Mutating a minibinder against MraZ

MraZ is a bacterial transcriptional regulator. The site considered here spans several of its helices, along with neighboring strands and loops, and the binder is an 88-residue miniprotein with four helices. All structures and outcomes below come from computation, and none has been measured in an experiment.

Target sequence: MNQYAFIGQYRHAMDDKGRILIPKPFRSDGDGNQISSYVLTMGYEPCLCLFPKRKWLQIVSDITRTPPTDDFGRLFLRKVLSRAVYQNPDKIGRIIVPQELRSYAELDSDVFINGVIDKIEIWDITVWEQYMKSVRDNKEELDRKFMELGF

Starting binder: SPRGKLIVIIAIKEYYGIRPWFLMMPIGFTESEVKAGNIKMAILAVQSAIKRAEQLLKQTPEGDKRRRKVYELAIRMLKEVEEELKAM

Co-folded model of the target and the binder:
Amino acid sequence: MNQYAFIGQYRHAMDDKGRILIPKPFRSDGDGNQISSYVLTMGYEPCLCLFPKRKWLQIVSDITRTPPTDDFGRLFLRKVLSRAVYQNPDKIGRIIVPQELRSYAELDSDVFINGVIDKIEIWDITVWEQYMKSVRDNKEELDRKFMELGF
Amino acid sequence: SPRGKLIVIIAIKEYYGIRPWFLMMPIGFTESEVKAGNIKMAILAVQSAIKRAEQLLKQTPEGDKRRRKVYELAIRMLKEVEEELKAM
């Protein structure tokens, strides 16, 4: 109902059981109501996405209205959904990242937890830095495409 | 490079705030497969991303010019990626 407004970058350690603290600002919606349930899933970048459950249900609804029409798209959708997990943070605000998702995002020890407006991203710090370098290395093409779009 | 173009497409969607989750997943998967050298899988993934982007463009109203431009650019760049991958 209300939009989320997750912003900022927080650094936390993941423990040896795969537990990660959700930053306190990411535990409330735009109206200040506590978020008690999330879905953790693969990101389309080499990261994890953490969605408030209500936002995730909107995403699933959109897929239901416009499902993939090709064999690869259906297979890929099954792969993503089969690895998505519901997460209810503990009393301290920690979630547990399953091994399959830790492997996907190459999470080792320290992570960045980023607000991206209506989702939260979890990045291995080294992977994040490599990704941002790649964006900078393509800067001229990016600038050209922004100009084409009217910026 | 094919990987570079995929990174640019991902960056553009973040800048414009256009977040069609299941368009972006095939694009990200394609980038991952190119990085790993899995060219045949990357071709399949990019073809799926093109089909999805075309589907979303068709559903986007004529008046939403900003969203249409992003999808049109994505389709053009994804087709360039597909051709480059097929030439490898």
């Amino acid at each position: 109902m209300n939009q989320y407004a997750f912003i900022g970058q927080y650094r936390h350690a993941m423990d040896d059981k795969g537990r990660i603290l959700i930053p306190k600002p990411f535990r409330s919606d735009g109206d200040g109501n506590q978020i008690s349930s999330y879905v953790l899933t693969m990101g389309y970048e080499p990261c994890l996405c953490l969605f408030p459950k209500r936002k995730w249900l909107q995403i699933v609804s959109d897929i239901t209205r416009t499902p993939p029409t090709d064999d690869f798209g259906r297979l890929f959708l099954r792969k993503v959904l089969s690895r998505a997990v519901y997460q209810n943070p503990d009393k301290i605000g920690r979630i547990i990242v399953p091994q399959e998702l830790r492997s996907y995002a190459e999470l080792d020890s320290d992570v960045f937890i980023n607000g991206v407006i209506d989702k939260i991203e979890i990045w291995d710090i080294t992977v994040w830095e490599q990704y941002m370098k790649s964006v900078r290395d393509n800067k001229e093409e990016l600038d050209r495409k922004f100009m084409e779009l009217g910026f | 490079s094919p990987r570079g173009k995929l990174i640019v497409i991902i960056a553009i969607k973040e800048y414009y705030g256009i977040r069609p989750w299941f368009l972006m997943m095939p694009i990200g998967f394609t980038e991952s497969e190119v990085k790993a050298g899995n060219i045949k899988m990357a071709i399949l993934a990019v073809q799926s991303a093109i089909k999805r982007a075309e589907q979303l463009l068709k559903q986007t109203p004529e008046g939403d010019k900003r969203r249409r431009k992003v999808y049109e650019l994505a389709i053009r760049m994804l087709k360039e990626v597909e051709e480059e991958l097929k030439a490898m």

The binder's first helix lies along target L142 and F146, its second meets target Y44, I59 and F76, its third covers target F72, and its fourth reaches target K145 and L149. Each variant is made from, and compared with, the current lead, which at first is the starting design.

The first variant, K69R/L73A, alters the fourth helix, where K69 rests against target L149 and L73 against target K145 and L149. Against the target, this form is predicted to perform far worse than the current lead. It cannot be placed reliably on MraZ, so its contacts are unknown. Alanine may leave too little nonpolar surface to cover that patch, although K69R could also contribute. Neither mutation is kept.

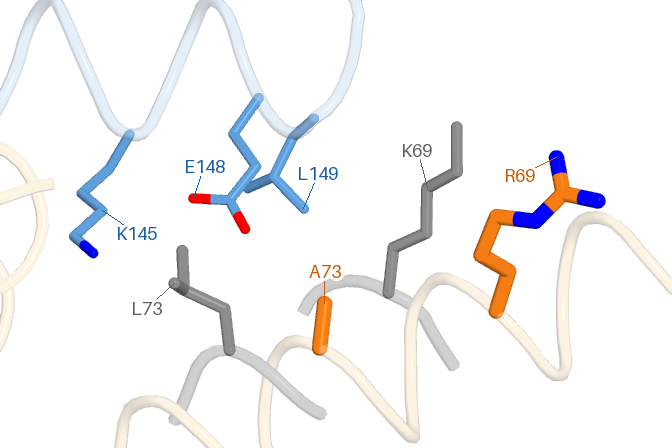
L73A and K69R are laid onto the earlier design's pose, with old side chains in gray, new ones in orange, and target K145, E148 and L149 in blue. In every panel, a dashed line is a polar contact in that particular model; some don't hold up in repeat predictions, and the text doesn't count them.

I7S/E14L/K69R combines the same arginine with two mutations in the first helix. I7 touches target S134 and V135, while E14 hydrogen-bonds to target Y44 and sits near the like charges of target E45 and E121. Under these mutations, predicted affinity goes down sharply, and no dependable bound arrangement emerges. Removing an acid from acidic surroundings looks attractive, but the loss of its hydrogen bond, or of the I7 packing, may outweigh any relief.

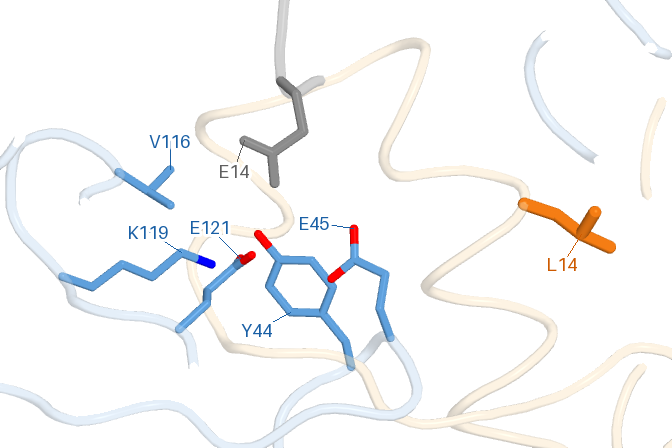
E14L is laid onto the earlier design's pose beside target Y44, E45, K119 and E121.

In R3L/M24V, the residues replaced are R3, which only grazes target S134, and M24, which leans on target Y44. Modelled binding suffers badly, leaving the binder's position uncertain. Valine is shorter than methionine and less suited to a helix, so it might reach the tyrosine poorly, but its effect cannot be separated from that of R3L.

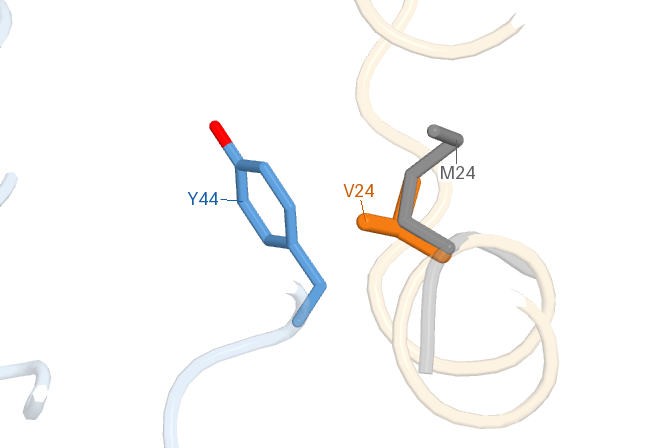
M24V is shown beside target Y44.

M25W/L44K changes the second and third helices. M25 lies against target G43, Y44, F76 and V80, and binder L44 against target F72. Carrying this pair, the binder is expected to attach far more firmly, and the variant becomes the current lead. W25 keeps the methionine's partners and adds target M42, while K44 still touches target F72. The broad indole ring probably fills this largely nonpolar hollow more completely, though the lysine may share the credit.

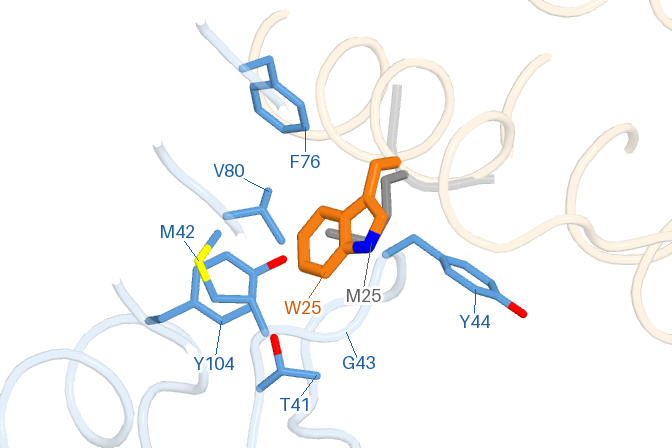
M25W is shown among target M42, G43, Y44, F76 and V80.

W25N puts a small polar amide in place of the ring that spans target M42, Y44, F76 and V80. Assuming the binder acquires it, the complex is predicted to be much less stable. No trustworthy pose results, and W25 stays. This single mutation shows that the position matters in its own right, most likely because the hollow needs a sizable hydrophobic occupant.

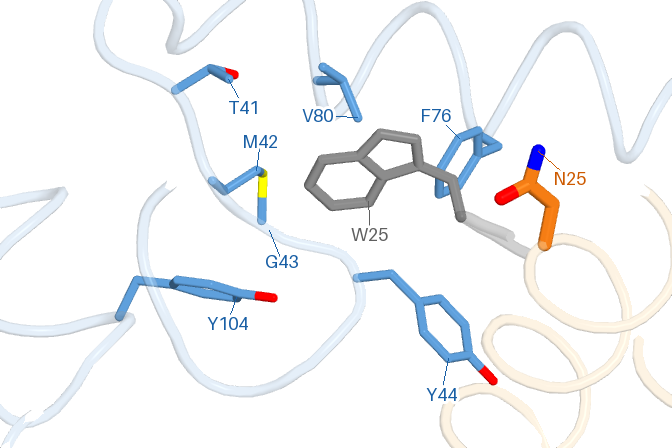
W25N is shown with target M42, Y44, F76 and V80.

F22L/M24F modifies two more residues of the second helix. F22 nestles among target I59, I63, L77 and L81, and M24 touches target Y44. In the prediction, this form performs far worse than the current lead and is set aside. F24 still meets the tyrosine, but L22 reaches only target P68 and L77. Withdrawal from the aliphatic cluster is a plausible cause, although the bulk of F24 may also count.

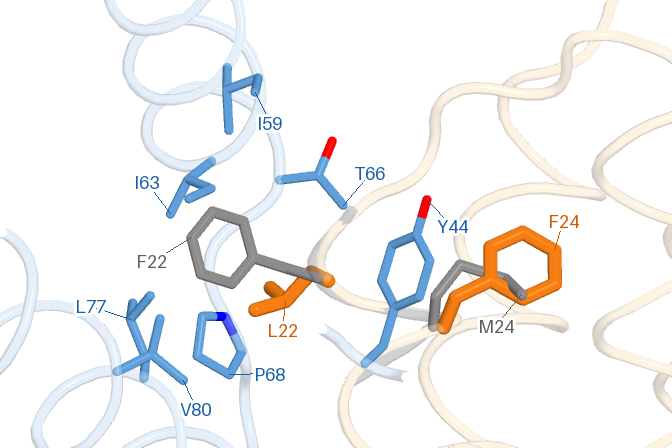
F22L and M24F are shown with target Y44, I59, I63, P68 and L77.

W25F/G28D gives the hollow by target M42 and F76 a smaller ring and replaces a glycine that just brushes target Y44. Computed affinity drops steeply, and the variant has no well-defined placement. Phenylalanine may fit the hollow less well, or the new aspartate may be unwelcome near target E45. Since methionine supports a bound pose in the starting design, ring size alone is a doubtful explanation.

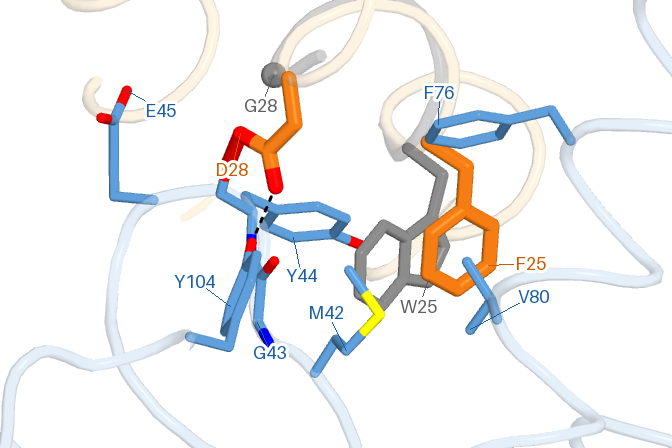
W25F and G28D are shown near target M42, Y44, E45 and F76.

G4F/F22W/K69Q involves three helices. G4 hardly reaches target N138, F22 sits in the cluster around target I63 and L77, and K69 touches target F151 while hydrogen-bonding to the backbone of target L149. Predicted binding suffers greatly, so the current lead stands. F4 meets target E141, W22 contacts target I63, P68, F76 and L77, and Q69 keeps the F151 contact without the hydrogen bond. Binder I7 and V8 both lose packing, which suggests that the added bulk displaces the first helix.

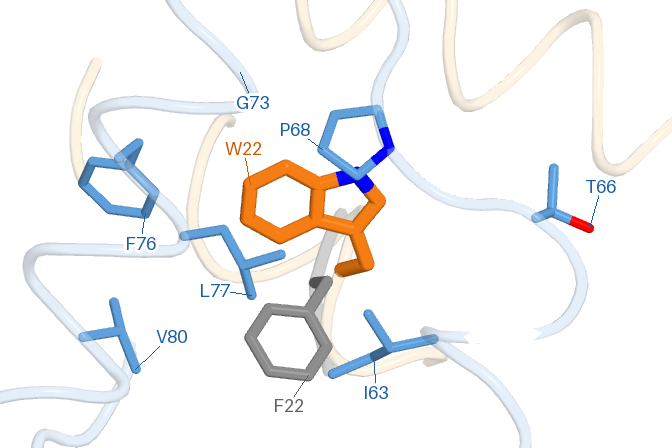
F22W is shown among target I63, P68, F76 and L77.

The mutations in Y16W/L73I/R76K all face the target's C-terminal stretch. There Y16 touches F146, L149 and F151, L73 touches K145 and L149, and R76 forms a salt bridge with E148. Carrying these changes, the binder is predicted to attach less firmly, and they are dropped. Neither W16 nor K76 holds a consistent contact, and I73 retains only target L149. Even conservative substitutions can apparently cost packing and charge pairing when shape and reach change.

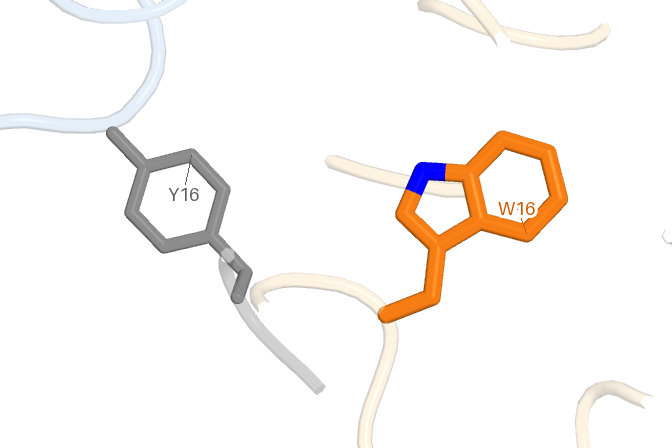
Y16W is shown with the old binder laid onto the new pose and no target residue near enough to draw.

W21Y shrinks a ring that lies against target T41, Y44, F51, W56 and I59. With this mutation, the complex is expected to be more stable, and the variant becomes the current lead. Y21 keeps target Y44, F51 and I59, and nearby binder W25 gains a hydrogen bond to the backbone of target M42. A smaller residue here may let the second helix settle more comfortably. That hydrogen bond also appears in some poorer variants, so it is no guarantee of a gain.

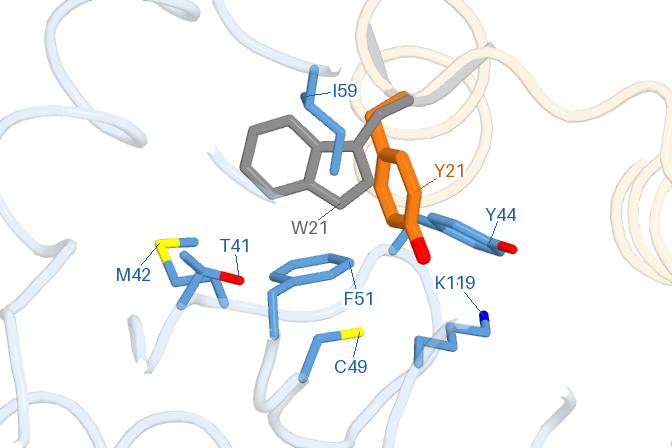
W21Y is shown with target T41, M42, Y44, F51 and I59.

I7N/Y16F/M24Y replaces I7 beside target S134 and V135, Y16 beside target F146, L149 and F151, and M24 beside target Y44. This form is predicted to fare far worse than the current lead and is not kept. With no reliable pose, contacts cannot explain the result. A polar residue at position 7 is one suspect, but either aromatic substitution could be responsible too.

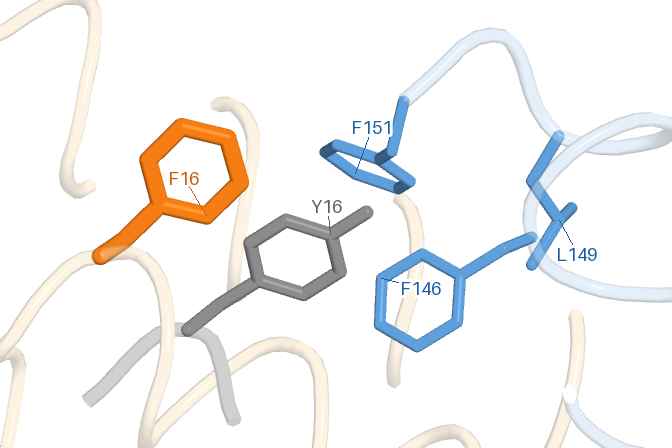
Y16F is shown beside target F146, L149 and F151.

A11W/A45Y enlarges two binder alanines, which touch target L142 and F72 respectively. Under this pair, predicted affinity holds about steady, and the current lead is retained. W11 extends to target M132 and V135, and Y45 adds target F76. However, binder W25 and F29 both lose contact with F76, so the new packing may simply be traded for old.

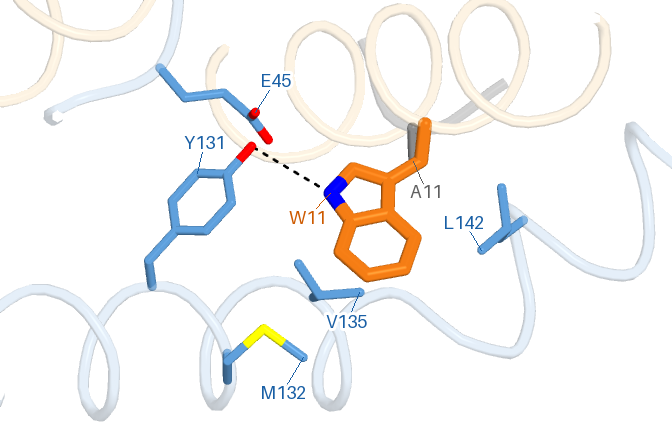
A11W is shown among target Y131, M132, V135 and L142.

I7N/F22I/K44W alters I7 at target S134 and V135, F22 at target I63, P68 and L77, and K44 at target F72. Modelled binding suffers heavily, and the variant is discarded. N7 hydrogen-bonds to target S134 and W44 adds target L75, but I22 no longer reaches target I63. The new contacts perhaps fail to repay the hydrophobic packing given up at positions 7 and 22.

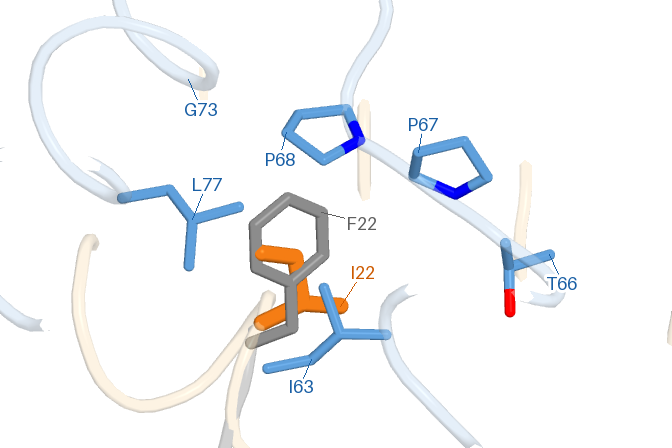
F22I is shown with target I63, P68 and L77.

Y21L/A45M removes the ring that meets target Y44, F51 and I59 and lengthens the alanine facing target F72. Carrying both mutations, the binder is expected to attach more firmly, making this the current lead. L21 keeps the tyrosine's partners, M45 spans target F72 and F76, and binder F22 and W25 pick up target I59 and L81 respectively. Position 21 evidently needs no aromatic ring, and flexible methionine may fit between the target's phenylalanines with little disturbance. Either mutation could supply the gain.

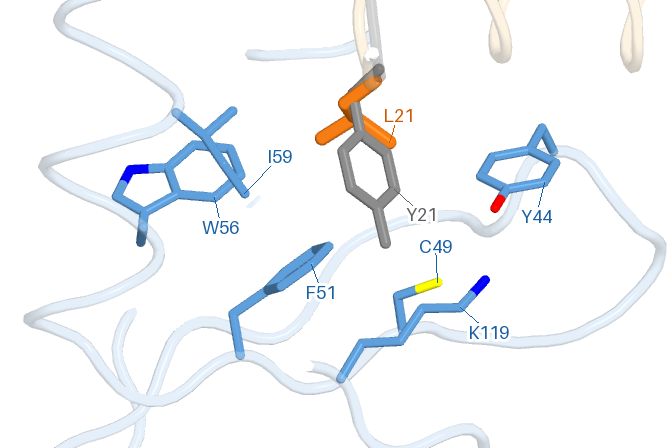
Y21L is shown among target Y44, F51, W56 and I59.

A11Q places a longer, polar side chain where alanine touches target L142. Assuming the binder acquires it, the modelled complex is about as stable as before, so the current lead is unchanged. Q11 hydrogen-bonds to target E45 and lies against target V135 and L142. The cost of stripping water from the amide may cancel what these contacts offer.

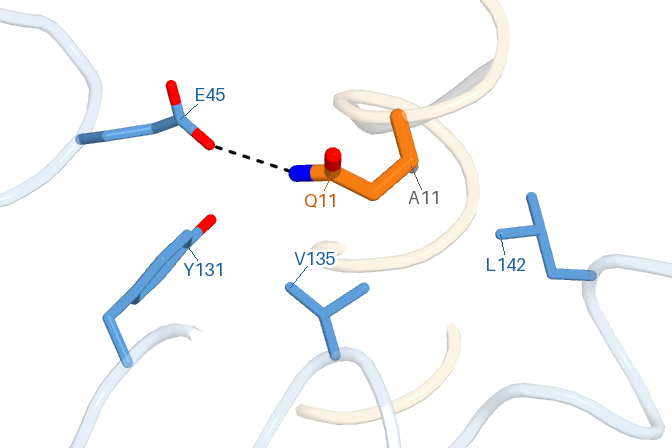
A11Q is shown with target E45, Y131, V135 and L142.

A11Q/P26L/L56M replaces that same alanine together with P26, which skims target F76, and L56, which scarcely meets target T66. Against the target, this form is predicted to perform better than the current lead, and all three mutations are kept. Q11 hydrogen-bonds to target E45 and Y131, L26 rests on target F76, and M56 on target T66. Since A11Q alone makes little difference, the gain probably depends on one or both of its companions. Replacing proline may also steady the second helix by restoring a backbone hydrogen bond donor.

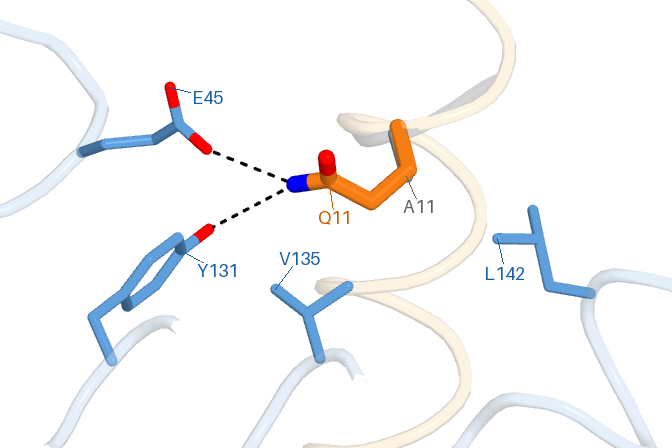
A11Q is shown in the combined variant beside target E45, Y131, V135 and L142.

The best design overall is therefore A11Q/W21L/M25W/P26L/L44K/A45M/L56M. It is predicted to bind far better than the starting design, and its interface is modelled with confidence.

Final binder: SPRGKLIVIIQIKEYYGIRPLFLMWLIGFTESEVKAGNIKMAIKMVQSAIKRAEQMLKQTPEGDKRRRKVYELAIRMLKEVEEELKAM

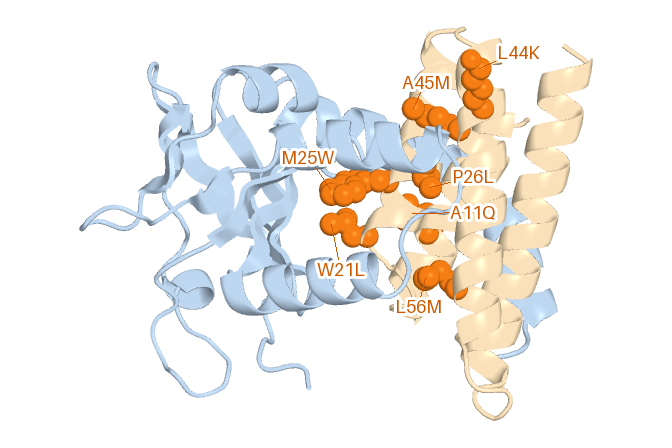
The whole final complex is shown with the target in pale blue, the binder in pale orange, and side chains that differ from the start as orange spheres.

For MraZ, the predictions favor a hydrophobic second helix with each side chain sized to its place. Binder position 25 does best with tryptophan, which packs among target Y44, W56, F76, V80 and L81 and hydrogen-bonds to the backbone of target M42. Position 21 prefers something smaller, tyrosine or leucine, against target Y44, F51 and I59. Position 22 is best left as phenylalanine near target I63 and L77, since leucine, isoleucine and tryptophan all appear in much poorer variants, though always with other mutations. Around this core, the favored combination has binder L26 and M45 on the target's F72 and F76 patch and binder M56 on target T66, while position 11 tolerates quite different side chains.

The predictions also favor preserving the outer contacts: binder I7 on target V135, E14 and M24 on target Y44, and Y16, L73 and R76 along the target's C-terminal stretch, although the evidence for these comes from grouped mutations. They argue most directly against a small polar residue at position 25, and more tentatively against an acid at position 28, trimming established hydrophobic contacts, or adding bulk that pushes neighboring side chains off the target.